The target is an SCP2 domain-containing protein from an Acidimicrobiia bacterium.

Target sequence: MRDPQYRRGLVLEYLSDEWIQEADAALEASGLRAPDGERFAVEQRVGEVVFHMVFDSSGVSVRTGAASDPAVVFCQSWDTAVAIAQGEQSAEEAVLNGEITFEGDPMALLSHRRLLAHAEDVFADVRARTAWDT

Starting nanobody (numbered sequentially along the chain): QVQLQESGGGLVQAGGSLRLSCAASGSISGNNAMGWYRQAPGKEREFVAAIFSSGRTNYADSVKGRFTISRDNAKNTVYLQMNSLKPEDTAVYYCAVLEGRFFPTLYWGQGTQVTVSS

Co-folded model of the target and the binder:
Amino acid sequence: MRDPQYRRGLVLEYLSDEWIQEADAALEASGLRAPDGERFAVEQRVGEVVFHMVFDSSGVSVRTGAASDPAVVFCQSWDTAVAIAQGEQSAEEAVLNGEITFEGDPMALLSHRRLLAHAEDVFADVRARTAWDT
Amino acid sequence: QVQLQESGGGLVQAGGSLRLSCAASGSISGNNAMGWYRQAPGKEREFVAAIFSSGRTNYADSVKGRFTISRDNAKNTVYLQMNSLKPEDTAVYYCAVLEGRFFPTLYWGQGTQVTVSS
Repeated sequence: MRDPQYRRGLVLEYLSDEWIQEADAALEASGLRAPDGERFAVEQRVGEVVFHMVFDSSGVSVRTGAASDPAVVFCQSWDTAVAIAQGEQSAEEAVLNGEITFEGDPMALLSHRRLLAHAEDVFADVRARTAWDT
Repeated sequence: QVQLQESGGGLVQAGGSLRLSCAASGSISGNNAMGWYRQAPGKEREFVAAIFSSGRTNYADSVKGRFTISRDNAKNTVYLQMNSLKPEDTAVYYCAVLEGRFFPTLYWGQGTQVTVSS
């Protein structure tokens, strides 16, 4: 029986370098990948934080910084992103209220819908260890 | 895959009314919005109205008071009642579904033409 005083999981500041590293590790461990011959990137701008995800046949990654050729760029304030990540606001409402804007064509993501949904599920474990205070 | 089928478009005189409907088939998340966008020739697609699964609604300023959106959640169907139509309402009207927690995705139908003659 393991020691009941085991260390609680590390608390990660949302979208910090450490948070992004943990999200990337979780995506790598998931084995998610795009079909052979496909590659696309999604960029997120959350206040002053910029990061992006790349989906290709070798896997799914997340990195700090802008993507070189994003299919879509999503832009939102810090407060909007935190509310959505915590389940306090829906992403649908935020887009329709203009709280999330985008560049590119979100229809480009339609053929990747299942893969994107699976990537969102991978983030659930990282969210359990996330600090949302600014 | 989600499929969207619009109906109810047509030709109407200014001041008239039309009712659009859109049925969604396939699996849609329970936390979504359905709505309408429109695109006039030579213009970008613009938001018209949306309704959430909760029943909350949003409208573009240009249609407030004239258009009413409603939803039948059991049928995954959204309706747009368009009253007091104006020539500037002439456009292709696209049914849309928006979903996703971190990666909002937007699905469009093929559209239905609405033409308002003066």

All structures and binding outcomes here are computed, and none comes from a measurement.

## Design 1: Phe52→Met

Predicted binding to the target is impaired under Phe52→Met. In the starting nanobody, this CDR2 ring rests against target Glu92, Glu93 and Leu96, a surface that flexible methionine may cover less well. The variant has no reliable pose, and the starting sequence remains the working design.

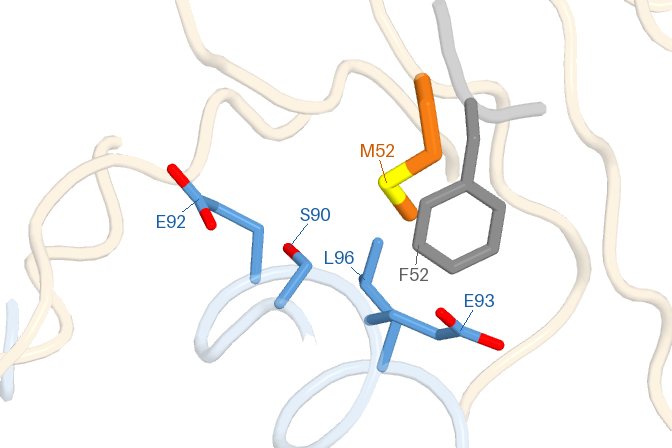
Phe52→Met is shown by target Glu92, Glu93 and Leu96, with the old side chain gray, the new orange and target residues blue. These views use one predicted model apiece and draw its polar contacts as dashes; some don't hold up in repeat predictions, and the text doesn't count them.

## Design 2: Ala33→Val

Modelled affinity is reduced after Ala33→Val in CDR1, so alanine stays. It only grazes target Glu92 and Leu96, and the variant cannot be placed with confidence. Valine's branching next to the backbone may be awkward here.

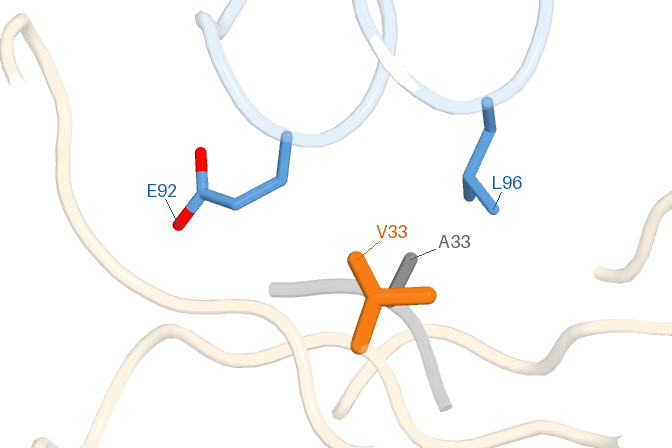
Ala33→Val appears beside target Glu92 and Leu96.

## Design 3: Leu98→Pro

With Leu98→Pro in CDR3, the working design is predicted to be far outperformed as a binder. Leucine touches target Glu92, Val95 and Leu96, and proline keeps all but Val95. Binder Arg56 gains a hydrogen bond to target Asn97, and binder Asn58 to the backbone of target Leu96 and Asn97, while CDR3 gives up contacts with target Glu120 and Phe123. Proline restricts the backbone and may hold the loop in a better shape. The swap is carried forward.

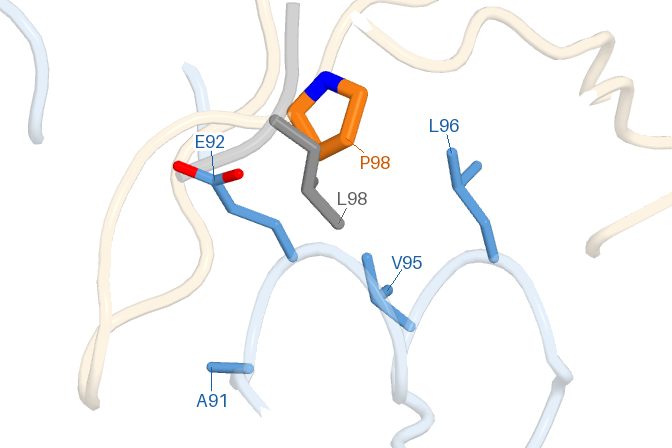
Leu98→Pro is drawn with target Glu92, Val95 and Leu96.

## Design 4: Phe102→Trp

Should the binder carry Phe102→Trp, its affinity is expected to hold steady. Either CDR3 ring lies against target Ile84, Ala85 and Glu120, with tryptophan trading target Arg127 for Phe123. The site seems to accept both aromatics, and phenylalanine is retained.

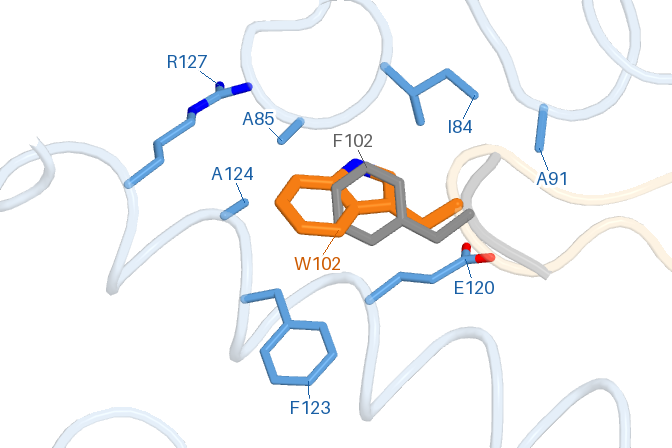
Phe102→Trp is shown among target Ile84, Ala85, Glu120, Phe123 and Arg127.

## Design 5: Pro98→Tyr

The computed effect of Pro98→Tyr on binding is strongly detrimental. Proline sits against target Glu92 and Leu96, whereas tyrosine yields no dependable complex. Added bulk and lost backbone restraint are both plausible causes, and proline stays.

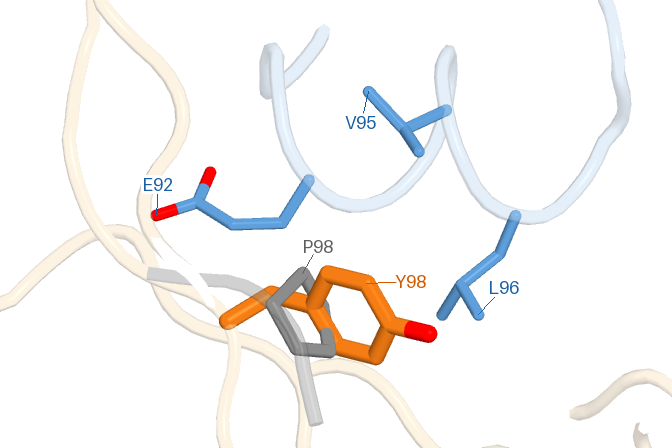
Pro98→Tyr appears with target Glu92, Val95 and Leu96.

## Design 6: Ala50→Phe

In the Ala50→Phe variant, predicted recognition of the target is far poorer than in the working design. The small CDR2 alanine meets target Leu96, as does binder Phe47, so another ring probably has no room. No convincing pose emerges, and the swap is dropped.

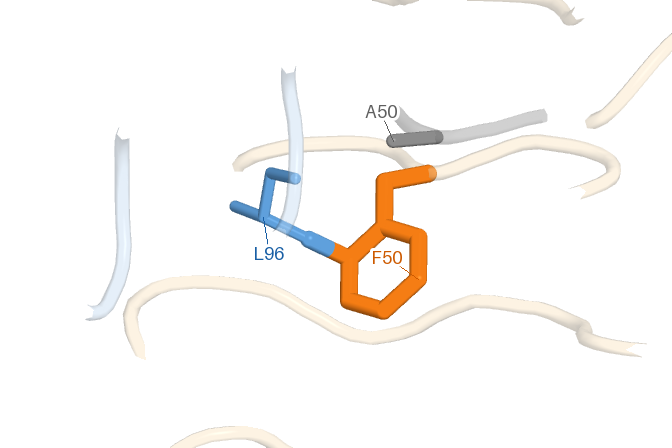
Ala50→Phe is drawn next to target Leu96.

## Design 7: Arg101→Lys

Modelled binding is preserved under Arg101→Lys in CDR3. Arginine makes a backbone hydrogen bond with target Ala91 but lies near the like-charged target Arg127. Lysine instead touches target Glu120 and bonds to it through the backbone. Gains and losses elsewhere appear to balance, and the swap is not adopted.

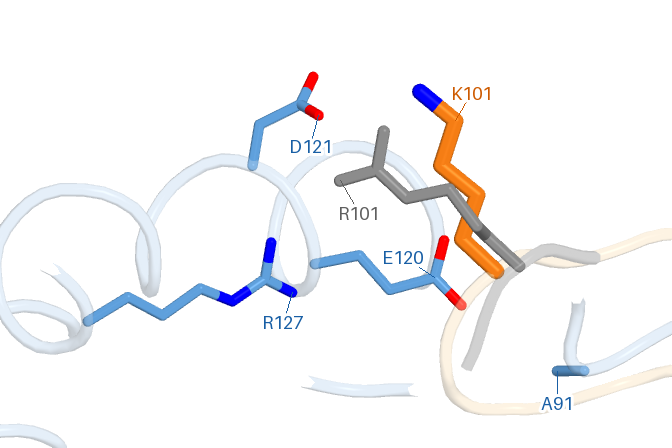
Arg101→Lys is shown with target Ala91, Glu120 and Arg127.

## Design 8: Thr105→Arg

Predicted affinity improves after Thr105→Arg in CDR3. Threonine reaches only target Leu109 and Leu110. Arginine keeps both, extends to target Arg113 and Leu116, and forms a salt bridge with target Glu120. Its long stem and charged tip plausibly suit this nonpolar patch with an acidic edge. Binder Gly100 also gains a backbone hydrogen bond with target Ala91, and the variant becomes the working design.

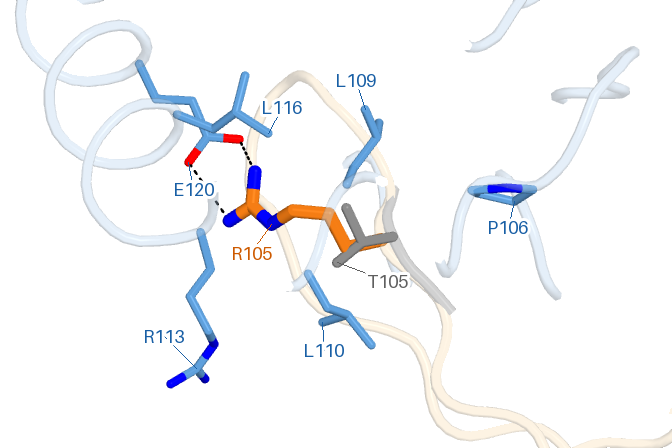
Thr105→Arg appears among target Leu109, Leu110, Arg113, Leu116 and Glu120.

## Design 9: Arg101→Lys

With Arg101→Lys, the new working design is predicted to be matched as a binder. Arginine now forms salt bridges with target Glu120 and Asp121. Lysine keeps only the latter and loses the backbone bonds with target Ala91 and Ala117, which suggests that these particular links matter little. Arginine stays.

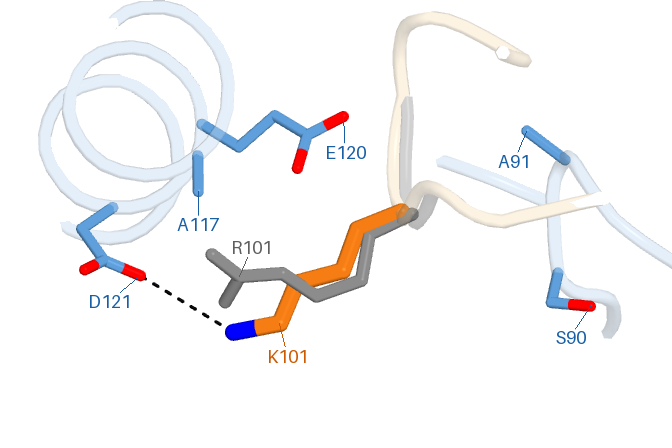
Arg101→Lys is drawn with target Ala91, Ala117, Glu120 and Asp121.

## Design 10: Phe103→Tyr/Leu106→Met

Should the binder carry Phe103→Tyr/Leu106→Met in CDR3, its affinity is expected to rise. Tyrosine keeps the ring's contacts with target Leu116 and Glu120, but loses Met53, Phe123 and a backbone hydrogen bond to Glu120. Methionine leaves target Val95, stays against target Pro106 and adds a backbone hydrogen bond with it. Binder Arg101 meanwhile loses contacts with target Glu120 and Asp121. These changes do not readily explain the gain, and neither swap can be credited alone. Both are carried forward.

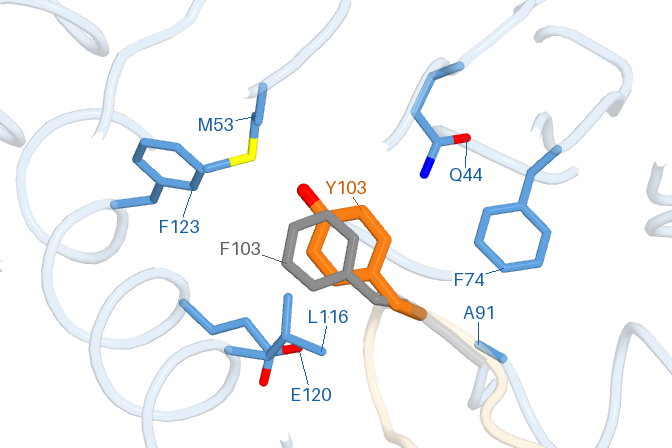
Phe103→Tyr is shown with target Met53, Leu116, Glu120 and Phe123.

## Design 11: Arg101→Lys/Phe102→Trp

The computed effect of Arg101→Lys/Phe102→Trp on binding is neutral. Lysine keeps the backbone bond with target Ala91, and tryptophan covers target Ile84, Ala85, Glu120 and Arg127 as phenylalanine does. Charge and aromatic character are both conserved, and neither swap is kept.

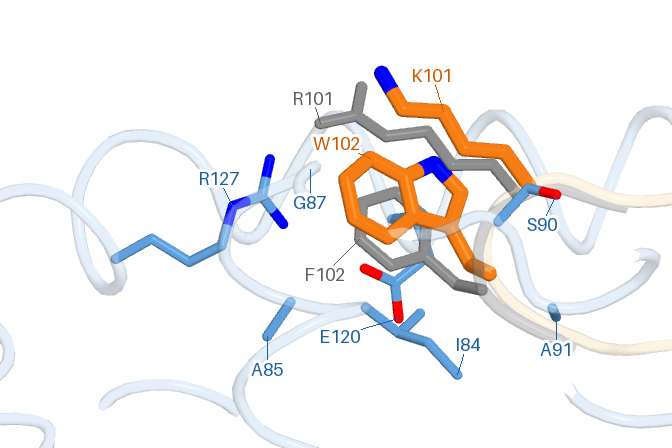
Arg101→Lys/Phe102→Trp appears with target Ile84, Ala85, Ala91, Glu120 and Arg127.

## Design 12: Ala50→Ile/Tyr107→Arg

In the Ala50→Ile/Tyr107→Arg variant, modelled recognition is far poorer than in the working design. Alanine contacts target Leu96, while the CDR3 tyrosine lies on target Leu110 and hydrogen-bonds to target Arg113. Isoleucine may crowd the first site and arginine may be repelled at the second, but there is no trustworthy pose and the effects cannot be separated. Both are discarded.

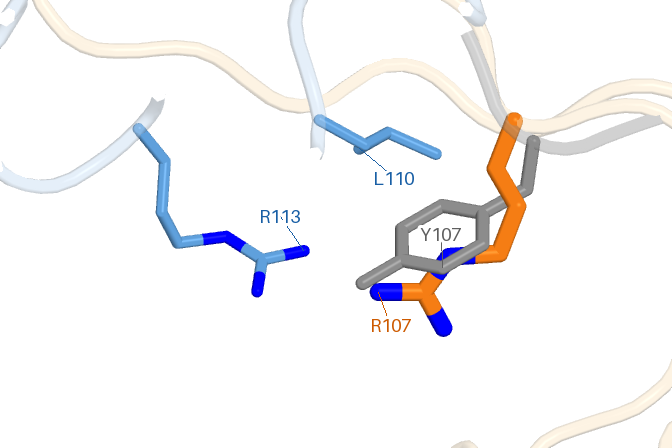
Tyr107→Arg is overlaid on the earlier design's pose, beside target Leu110 and Arg113.

## Design 13: Arg101→Lys

Predicted binding is preserved under Arg101→Lys alone. Both residues bond to target Ala91 through the backbone, which needs no particular side-chain tip. The working design is unchanged.

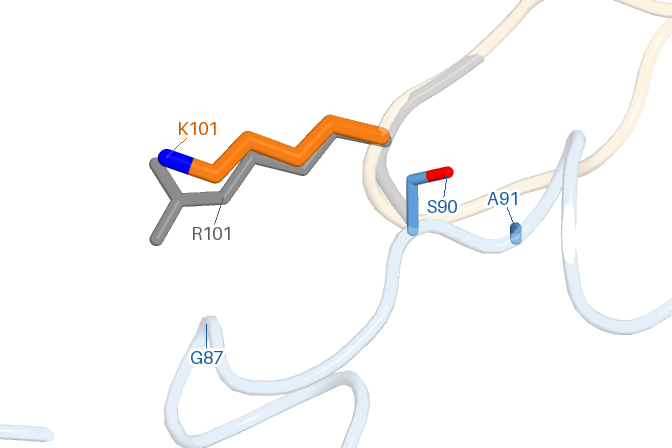
Arg101→Lys is drawn near target Gly87, Ser90 and Ala91.

## Design 14: Arg101→Ile

Computed affinity is reduced after Arg101→Ile. The backbone bond with target Ala91 survives, but neighboring binder Gly100 loses its own, and binder Glu44 no longer rests on target Glu103. New contacts from binder Phe102 and Tyr103 apparently do not compensate. A branched, nonpolar residue may shape this loop less well than a long, basic one, and arginine is retained.

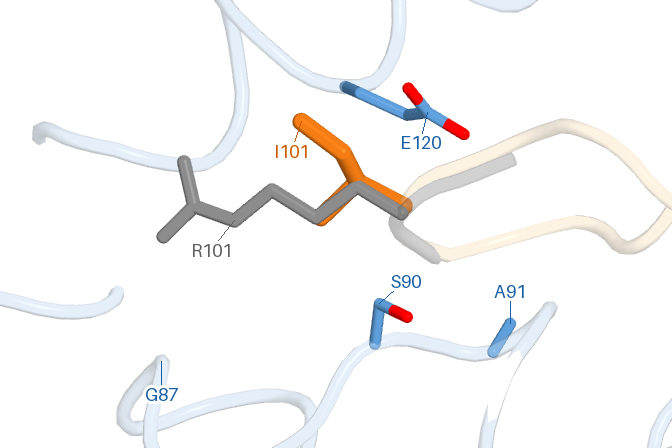
Arg101→Ile is shown near target Ser90, Ala91 and Glu120.

## Design 15: Ala50→Ser

With Ala50→Ser, the variant is expected to match the working design as a binder. Serine keeps alanine's contact with target Leu96 and adds a hydrogen bond to its backbone, while binder Asn58 loses one there. One bond seems simply to replace the other, and alanine stays.

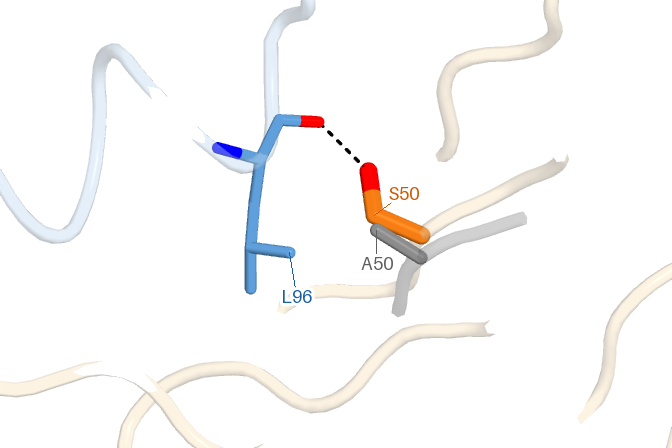
Ala50→Ser appears beside target Leu96.

## Design 16: Gly100→Arg

Should the binder carry Gly100→Arg in CDR3, its affinity is predicted to fall sharply. Glycine's backbone hydrogen-bonds with target Ala91 and Glu92, a close approach that probably leaves no space for a large side chain. The variant has no reliable placement and is set aside.

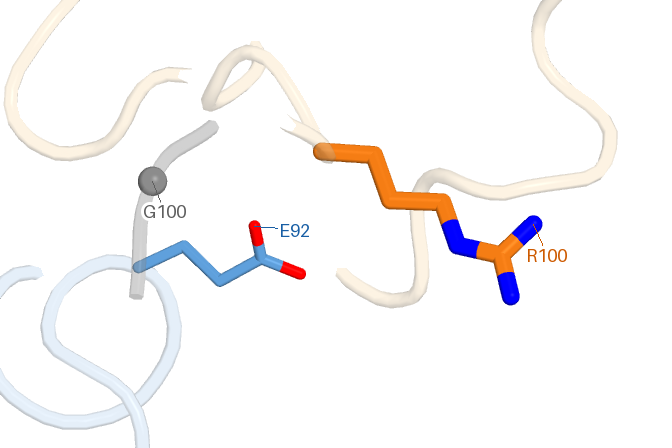
Gly100→Arg is laid onto the earlier design's pose, next to target Glu92.

## Design 17: Pro98→Asp

The modelled effect of Pro98→Asp on binding is severely detrimental. Proline now nestles against target Glu92, Val95 and Leu96. Aspartate would loosen the backbone and put a negative charge beside acidic and nonpolar groups, although no dependable pose confirms this explanation. Proline stays.

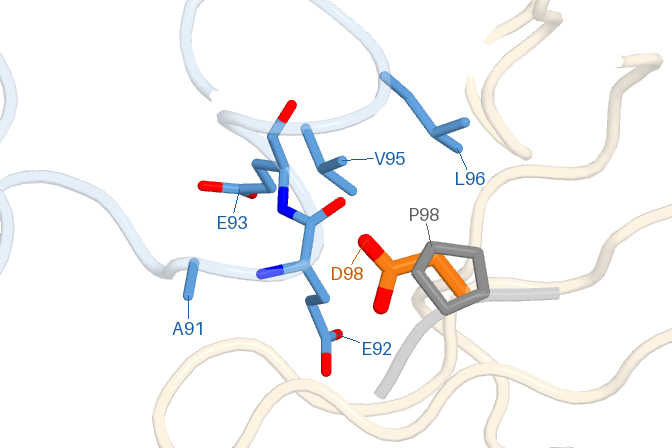
Pro98→Asp is overlaid on the earlier design's pose, with target Glu92, Val95 and Leu96.

## Design 18: Ala33→Gln/Arg101→Lys

In the Ala33→Gln/Arg101→Lys variant, predicted recognition is about equal to that of the working design. Alanine just brushes target Leu96, and glutamine adds only glancing contact with target Glu92 and Glu93. Lysine keeps the backbone bond with target Ala91. Tolerance of glutamine suggests that valine's earlier cost reflects shape more than size, though the surrounding sequence differs. Neither swap is kept.

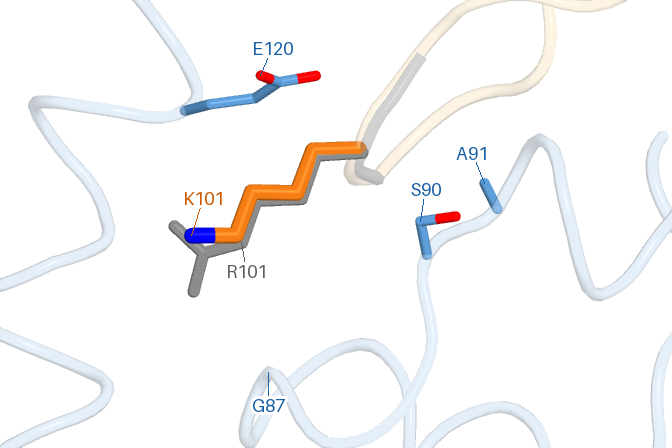
Arg101→Lys is shown with target Ser90, Ala91 and Glu120.

## Final design

The best design carries Leu98→Pro/Phe103→Tyr/Thr105→Arg/Leu106→Met, all in CDR3. It is predicted to bind far better than the starting nanobody, with a confidently modelled interface.

Final sequence: QVQLQESGGGLVQAGGSLRLSCAASGSISGNNAMGWYRQAPGKEREFVAAIFSSGRTNYADSVKGRFTISRDNAKNTVYLQMNSLKPEDTAVYYCAVPEGRFYPRMYWGQGTQVTVSS

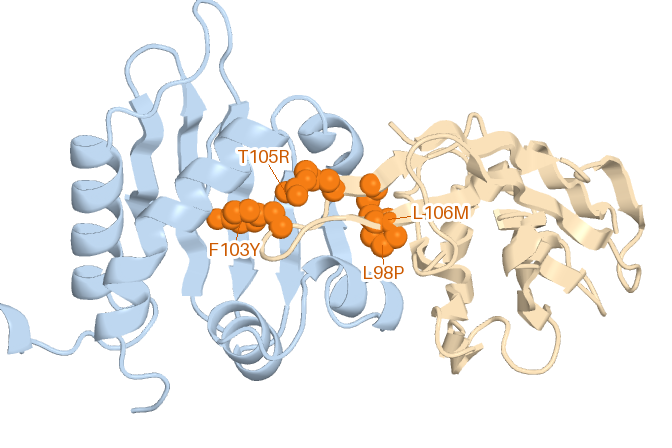
The final complex is shown with the target pale blue, the binder pale orange and the changed side chains as orange spheres.

## What the target wants

Around target Ala91 to Asn97, the predictions favor a close fit from binder Pro98, Gly100 and a small alanine or serine at 50. Binder Phe47 and Phe52 help enclose target Leu96, while binder Arg56 and Asn58 hydrogen-bond to target Asn97.

Along target Pro106 to Glu120, they favor a long arginine at binder position 105, and Tyr103 with Met106 as a pair. Arg105 keeps its packing on target Leu109, Leu110 and Arg113 in the final model but not its salt bridge, so reach may matter as much as charge. Binder Glu99 and Tyr107 supply polar partners for target Arg113. Elsewhere in CDR3, position 102 accepts phenylalanine or tryptophan, and 101 accepts arginine or lysine.

The predictions disfavor bulk at binder positions 50 and 100, tyrosine or aspartate at 98, methionine at 52, and β-branched residues at 33 and 101. Arginine at 107 is also suspect, although it appears only alongside isoleucine at 50.